# Side-chain changes in a nanobody against sensory rhodopsin transducer

The site on this bacterial sensory rhodopsin transducer posed a problem of mixed chemistry. Its strands and loops placed several acidic side chains and an arginine among small polar residues, prolines and a valine. A binder had to cover nonpolar surface without stranding the charges beside it.

Target sequence: MNQEIGRTLWVFPGGNIPSTSTGPEPEYTSRDELCILNVCETDASLEMTIYHSDGDPVGPYPVQVAAQRVRHVRVNDLIDPQAVFLGEPYGVVIRSDVPVFVQVTRLDTRRGGLSGMTTMGFAPD

Starting nanobody: QLQLVESGGGLVQAGGSMRLSCAASRNVADDSMGWHRQAPGKQRELVAKIFLETPNYADSVKGRFTISRDNTKNTVYLQMNSLKVEDTAVYYCAALEYGYRDWYWGQGTQVTVSS

Here is the predicted structure of the unmutated complex.
Amino acid sequence: MNQEIGRTLWVFPGGNIPSTSTGPEPEYTSRDELCILNVCETDASLEMTIYHSDGDPVGPYPVQVAAQRVRHVRVNDLIDPQAVFLGEPYGVVIRSDVPVFVQVTRLDTRRGGLSGMTTMGFAPD
Amino acid sequence: QLQLVESGGGLVQAGGSMRLSCAASRNVADDSMGWHRQAPGKQRELVAKIFLETPNYADSVKGRFTISRDNTKNTVYLQMNSLKVEDTAVYYCAALEYGYRDWYWGQGTQVTVSS
């Protein structure tokens, strides 16, 4: 394997967890998710840092993804060191010790609707 | 070229403690640094690694071993407490170099735990 598969640094500047939800829980709970794919044969150790509109960045939020596995991390569930506020913009910077792929997904069920968005994170080189 | 030099191995009685050190020939602050071990007849296994502020441990050593680093000395340590005969192995310092996928290995140091 070589360094051209995946990246060790990922950035997503467009975080915003919708403030309310409608519909059955947990399927319809409004959320941001980080979807992390580790194709390496070594377990991935990741650190995430959350950036806010007002105040200092918060972190690290450690996350592990086993070798040859995918893990979906709900940003709503990050509470240590600090919960991520609903309805407020945030950015996330993710560092990984092995190369990974990061996708971000949002589900928005405000107003009785169902709206989804997904994007790959930006991996600067 | 990265060079990793292990020290601190030897013979220790079960229940005892030992500290391994690994000196790197360059700055390794951005690398994942770790210790792997290989017992006779077994495959090499990860014991502990540290990336930035986050350590990770094999289940078999949690609570007994502590990995740490001193970036001013480019050195990584493994403090091994409450040693068991099963901990007997050659211990290798290893680095996951930033931007690379494969572990770079030291030459290893023998740890022998006697009953």

All structures and binding effects were computed, not measured, and may be mistaken. Numbering ran sequentially along each chain, without an antibody scheme. Each trial mutated the best nanobody so far, called the working design, and was compared with it.

## 1. Lys49Asn

Lys49 in CDR2 formed a salt bridge with target Asp97 and a hydrogen bond to the backbone of target Asp43. For Lys49Asn, the prediction was greatly weakened binding, and the mutation was dropped. No reliable pose emerged, probably because the shorter, neutral asparagine could not replace those interactions.

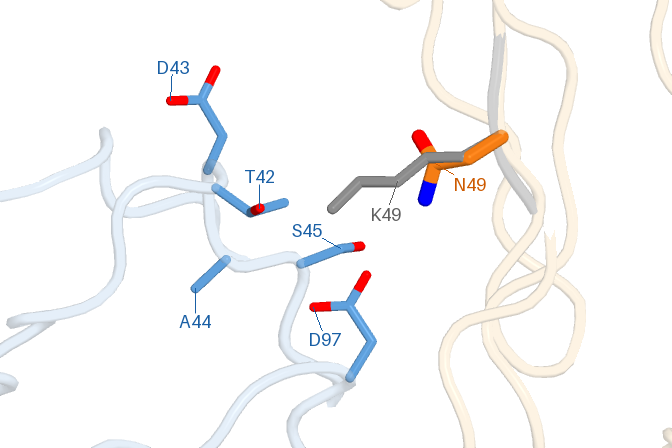
Lys49Asn overlaid on the earlier pose, with the old side chain gray, the new one orange, and target residues including Asp43 and Asp97 blue. Only one of the repeated predictions is pictured each time, with dashes for its possible hydrogen bonds; the text follows the consensus of the predictions, so the two can differ.

## 2. Asn56Gln and Trp103Tyr

Asn56 in CDR2 hydrogen-bonded to target Ser45, while Trp103 in CDR3 lay against target Thr42. With Asn56Gln and Trp103Tyr, predicted affinity fell, and neither was kept. Gln56 rested on target Gln64 without the hydrogen bond, and Tyr103 only grazed Thr42. Either loss may have outweighed gains elsewhere, including a salt bridge from binder Asp30 to target Arg95.

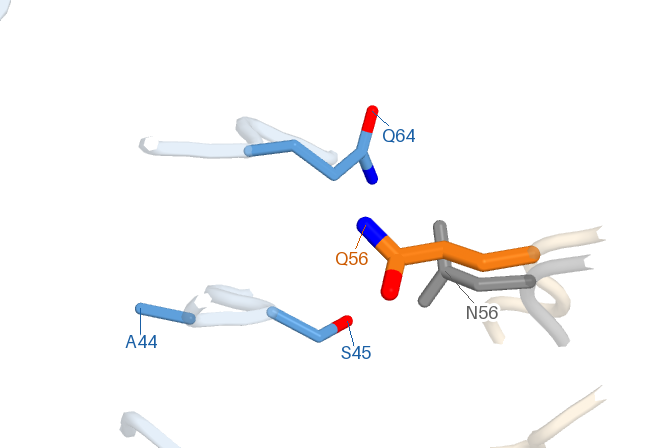
Asn56Gln beside target Ala44, Ser45 and Gln64.

## 3. Gly99Tyr

Gly99 in CDR3 had no persistent target contact. The model suggested that Gly99Tyr left affinity about where it was, so glycine stayed. The ring found no lasting partner either, and binder Arg101 lost its packing against target Cys40 and Pro99 at no evident cost.

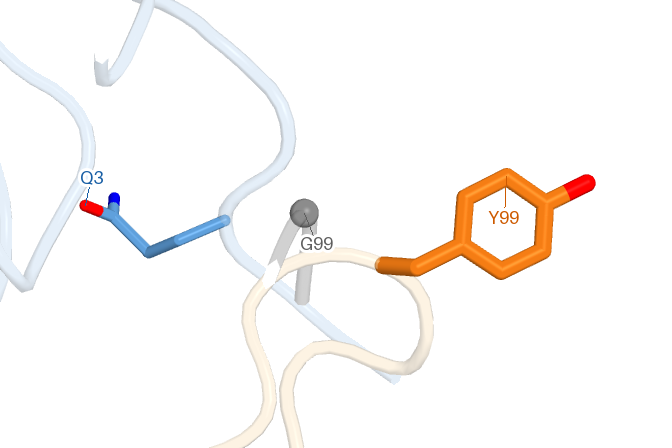
Gly99Tyr with target Gln3.

## 4. Asn56Val

Asn56Val removed the CDR2 amide that bonded to target Ser45. The modelled grip tightened, and the variant became the working design. Valine only brushed target Ser45 and Gln64, but in CDR3, Leu96 gained packing against target Asp97 and Val98, and the Arg101 backbone bonded to target Thr42. A compact nonpolar side chain may have let the binder settle better overall.

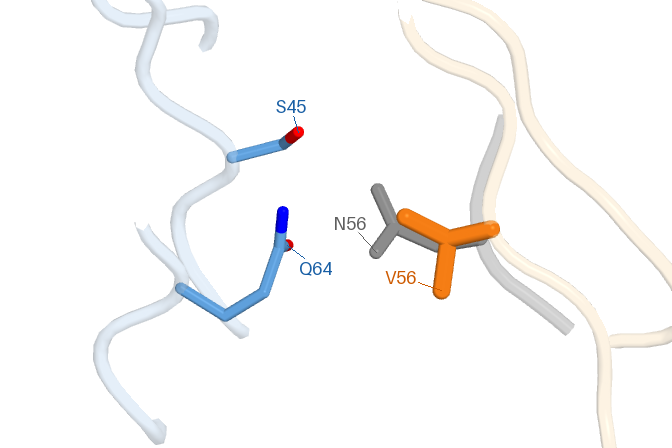
Asn56Val near target Ser45 and Gln64.

## 5. Leu52Lys

Leu52 in CDR2 rested against the oppositely charged target residues Glu47 and Arg95. Binding was computed to be much weaker with Leu52Lys, which was discarded. Lysine still touched Glu47 but brought its positive charge close to Arg95, making repulsion a likely cause.

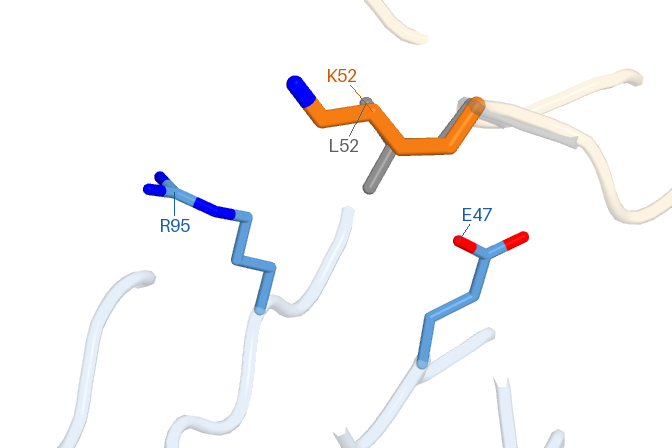
Leu52Lys with target Glu47 and Arg95.

## 6. Phe51Asp and Glu53Arg

In CDR2, Phe51 covered target Arg95, Ser96 and Asp97, while Glu53 touched target Pro60 and bonded through its backbone to target Glu47. With Phe51Asp and Glu53Arg, expected affinity fell sharply, and the pair was rejected. The variant could not be placed with confidence. Exchanging a ring for a carboxylate near Asp97 was a plausible cause, although this trial did not separate the mutations.

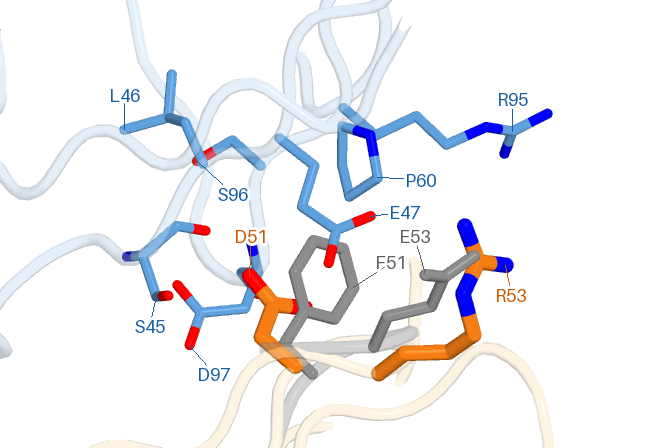
Phe51Asp and Glu53Arg overlaid on the earlier pose, near target Glu47, Pro60, Arg95 and Asp97.

## 7. Tyr98Asn and Tyr100Lys

Both CDR3 tyrosines made only glancing contacts, Tyr98 with target Thr8 and Tyr100 with target Asp97 and Pro99. The model put affinity higher after Tyr98Asn and Tyr100Lys, and both were carried forward. Asn98 hydrogen-bonded to Thr8, and Lys100 skimmed target Glu4, Asp97, Val98 and Pro99, while binder Leu96 and Arg101 lost some packing. The new bond, the positive charge near acidic residues, or both may have helped.

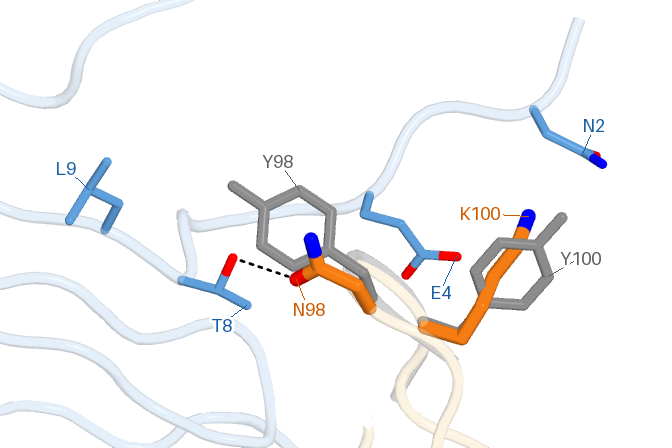
Tyr98Asn and Tyr100Lys with target Asn2, Glu4, Thr8 and Leu9.

## 8. Arg101Ser

Arg101Ser shortened a CDR3 residue that lay against target Cys40 and bonded through its backbone to target Thr42. The predicted hold became firmer, and serine joined the working design. It preserved both contacts, added a hydrogen bond to target Glu4 and packed against target Val98. A small hydroxyl-bearing residue apparently fitted here better than a long cation.

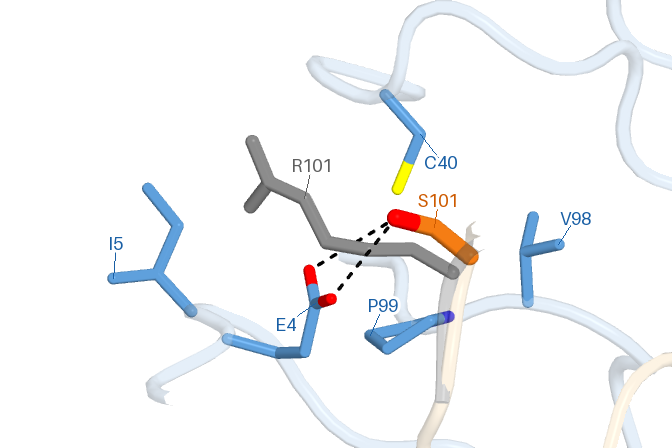
Arg101Ser among target Glu4, Cys40 and Val98.

## 9. Phe51Leu

The Phe51 ring lay across target Arg95, Ser96 and Asp97. For Phe51Leu, the prediction was far weaker binding, so phenylalanine remained. Leucine touched target Leu46, Glu47, Ser96 and Asp97 but lost Arg95. Hydrophobicity alone seemed insufficient without a flat aromatic face.

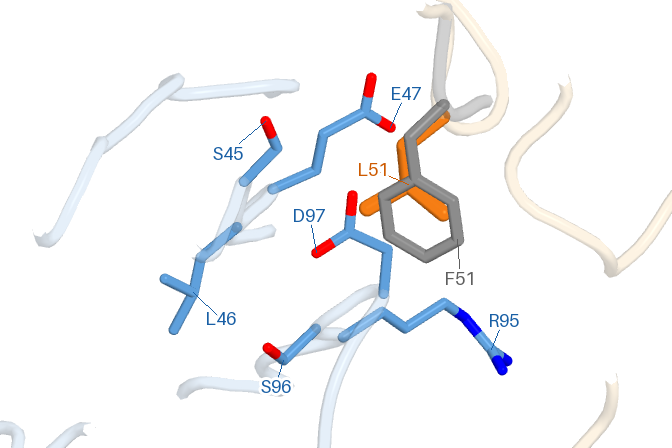
Phe51Leu with target Leu46, Glu47 and Arg95 to Asp97.

## 10. Leu52Phe and Val56Tyr

Leu52 contacted target Glu47 and Arg95, and Val56 lightly met target Ser45 and Gln64. With Leu52Phe and Val56Tyr, computed affinity declined, and neither was adopted. Phe52 kept only Arg95, and Tyr56 merely grazed Gln64, although binder Lys49 and Phe51 gained contacts with Ser45. One or both rings may have been too bulky.

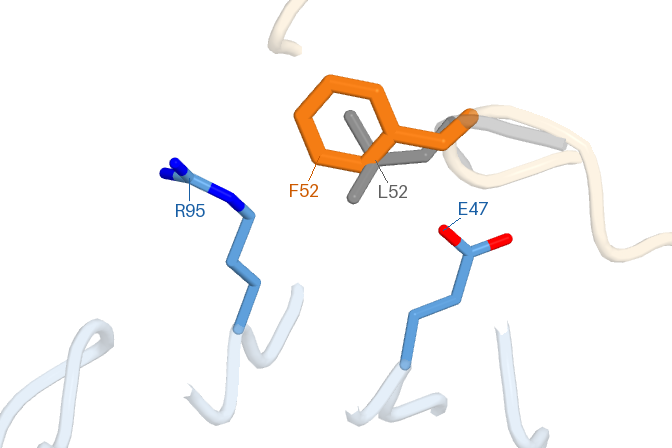
Leu52Phe beside target Glu47 and Arg95.

## 11. Phe51Gln

Phe51Gln put a flexible amide in place of the ring covering target Arg95 to Asp97. The model suggested far lower affinity, and the mutation was set aside. No dependable pose was available to explain this, but lost aromatic packing was again a likely reason.

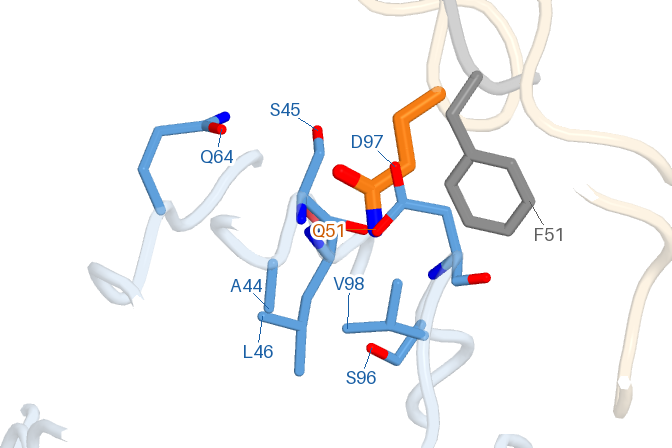
Phe51Gln overlaid on the earlier pose, near target Ser45, Ser96 and Asp97.

## 12. Gly99Lys

Gly99Lys added a charge in CDR3, where glycine now made faint contact with target Glu4, Thr8 and Pro99. The modelled grip stayed much as it was, and glycine was retained. Lysine touched the same residues just as faintly and formed no salt bridge, suggesting a peripheral position.

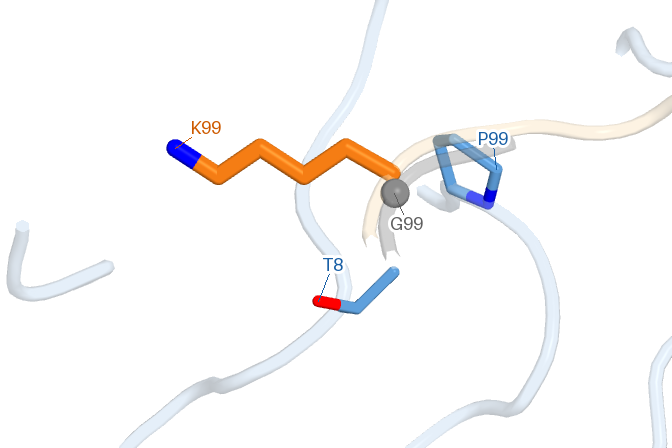
Gly99Lys near target Thr8 and Pro99.

## 13. Lys49Thr and Leu52Asp

Lys49 linked CDR2 to target Asp43 and Asp97, while Leu52 leaned on target Glu47 and Arg95. Predicted binding was severely weakened by Lys49Thr with Leu52Asp, and both were dropped. No trustworthy pose resulted. Threonine could not form the salt bridge, and aspartate may have repelled Glu47, but their shares of the loss were unresolved.

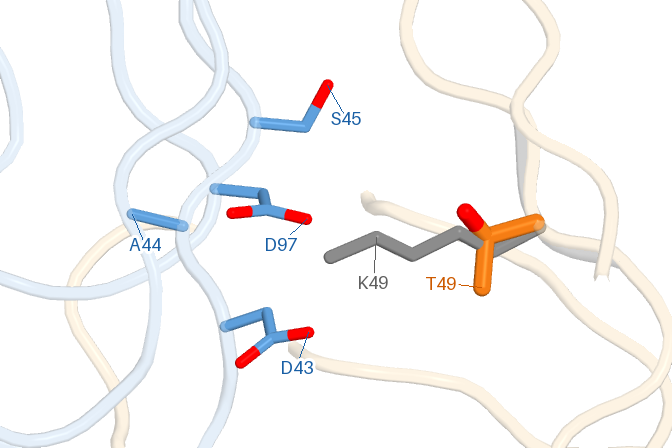
Lys49Thr overlaid on the earlier pose, with target Asp43, Ser45 and Asp97.

## 14. Glu53Arg

Glu53 touched target Pro60 and made a backbone hydrogen bond to target Glu47. With Glu53Arg alone, expected affinity stayed about level, and the working design stood. Both contacts survived the charge reversal, presumably because neither needed the charged tip. This pointed to Phe51Asp as the main liability in trial 6.

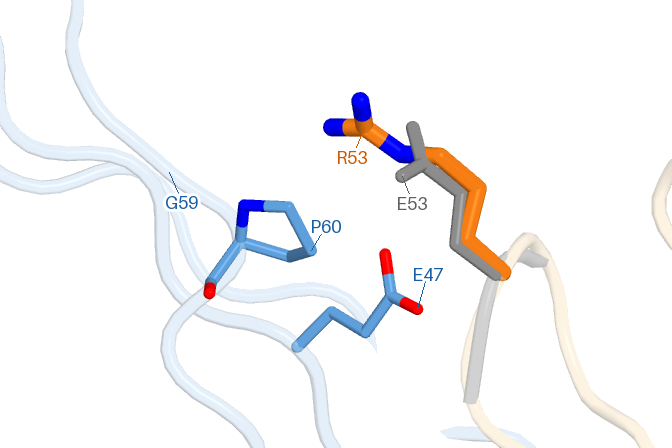
Glu53Arg with target Glu47, Gly59 and Pro60.

## 15. Val56Asn and Ser101Arg

Val56 brushed target Ser45 and Gln64, while Ser101 engaged target Glu4, Cys40, Thr42 and Val98. The model indicated that restoring the starting residues through Val56Asn and Ser101Arg lowered affinity, so neither reversion was kept. Asn56 hydrogen-bonded to both Ser45 and Gln64, but Arg101 retained only Cys40. The result agreed with trials 4 and 8, and the extra bonds at position 56 evidently did not compensate.

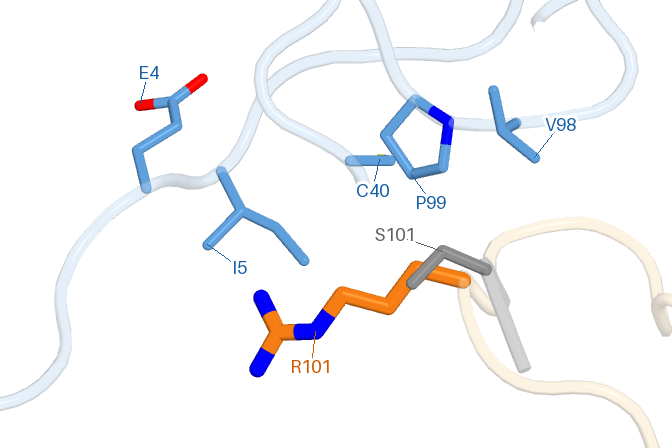
Ser101Arg among target Glu4, Cys40 and Val98.

## 16. Asp30Glu

Asp30Glu lengthened an acidic CDR1 side chain that scarcely reached target Arg95. The computed hold was essentially unchanged, and aspartate stayed. Glutamate made the same marginal contact, so the added reach apparently offered little.

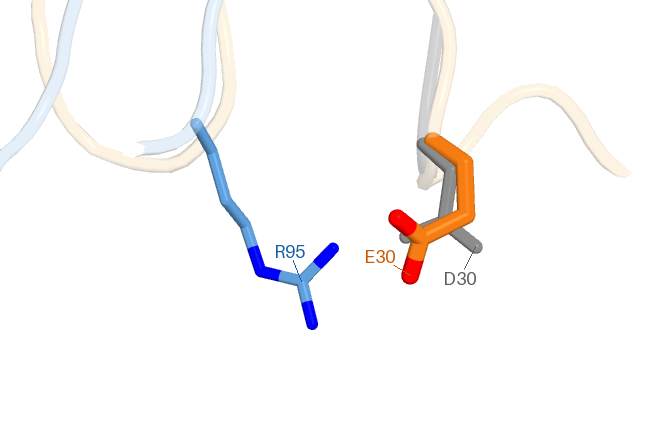
Asp30Glu near target Arg95.

## 17. Phe51His

Phe51His substituted a smaller, polar ring for the one lying on target Arg95 to Asp97. The prediction was weaker binding, and phenylalanine was retained. Histidine kept all three contacts and hydrogen-bonded to the backbone of target Ser45. Its flat ring may explain why it cost less than leucine or glutamine, while burying its polar atoms may have left it short of phenylalanine.

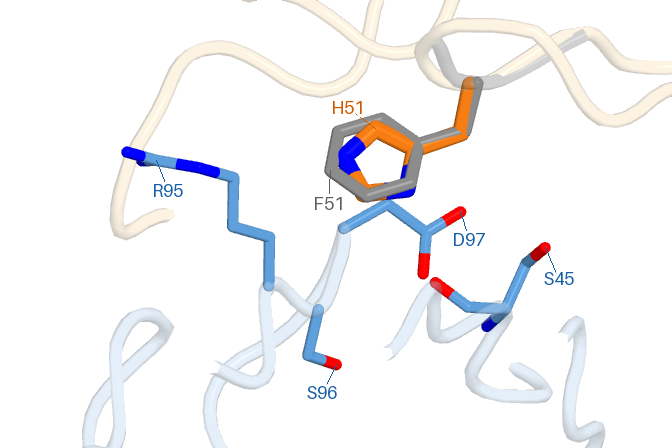
Phe51His with target Ser45 and Arg95 to Asp97.

## 18. Glu53Lys

Glu53 met target Glu47 through its backbone and rested against target Pro60. With Glu53Lys, predicted affinity hardly moved, and the mutation was not adopted. Lysine preserved both contacts, as arginine had, suggesting that charge mattered little here.

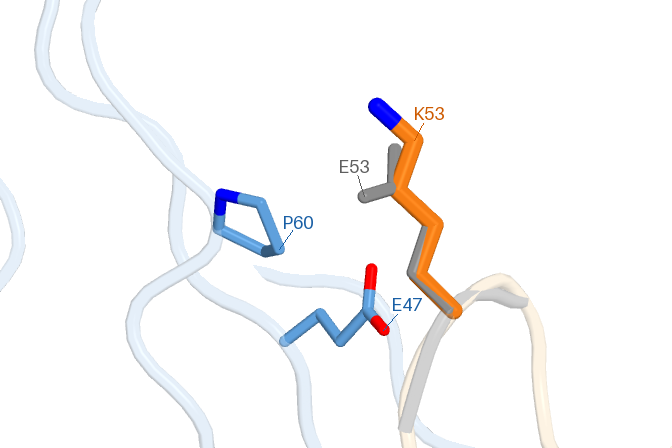
Glu53Lys beside target Glu47 and Pro60.

## The final design and the target's preferences

The best design carried Asn56Val, Tyr98Asn, Tyr100Lys and Arg101Ser. It was predicted to bind far better than the starting nanobody, with a confidently modelled interface.

Final sequence: QLQLVESGGGLVQAGGSMRLSCAASRNVADDSMGWHRQAPGKQRELVAKIFLETPVYADSVKGRFTISRDNTKNTVYLQMNSLKVEDTAVYYCAALENGKSDWYWGQGTQVTVSS

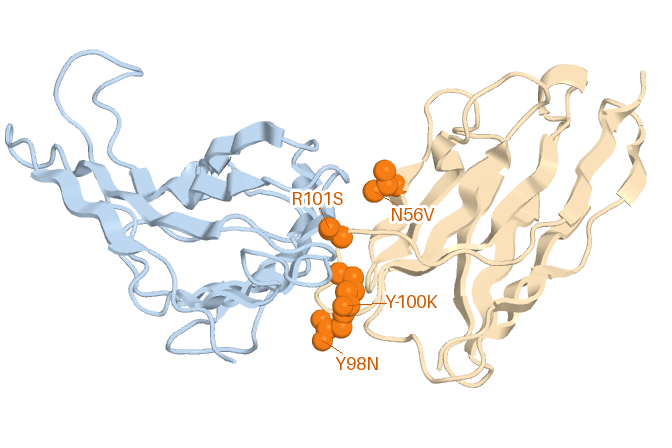
The final complex, with the target pale blue, the binder pale orange and the mutated side chains as orange spheres.

The predictions favored an intact CDR2 core: Lys49 paired with target Asp97, the nonpolar ring of Phe51 over target Arg95 to Asp97, and neutral Leu52 against target Glu47 and Arg95. Binder Ser32 and Thr54 hydrogen-bonded to target Asp97 and Glu47, respectively, but were never varied. Around this core, the predictions favored compact valine at binder position 56, serine at 101 facing target Glu4, and Asn98 with Lys100, which were tested only together.

Binder positions 30, 53 and 99 tolerated the substitutions tried without predicted gain. The changes to avoid, according to the model, were removing the lysine at 49, replacing phenylalanine at 51 (especially with a non-aromatic residue), introducing charge at 52, and enlarging 52 and 56 together.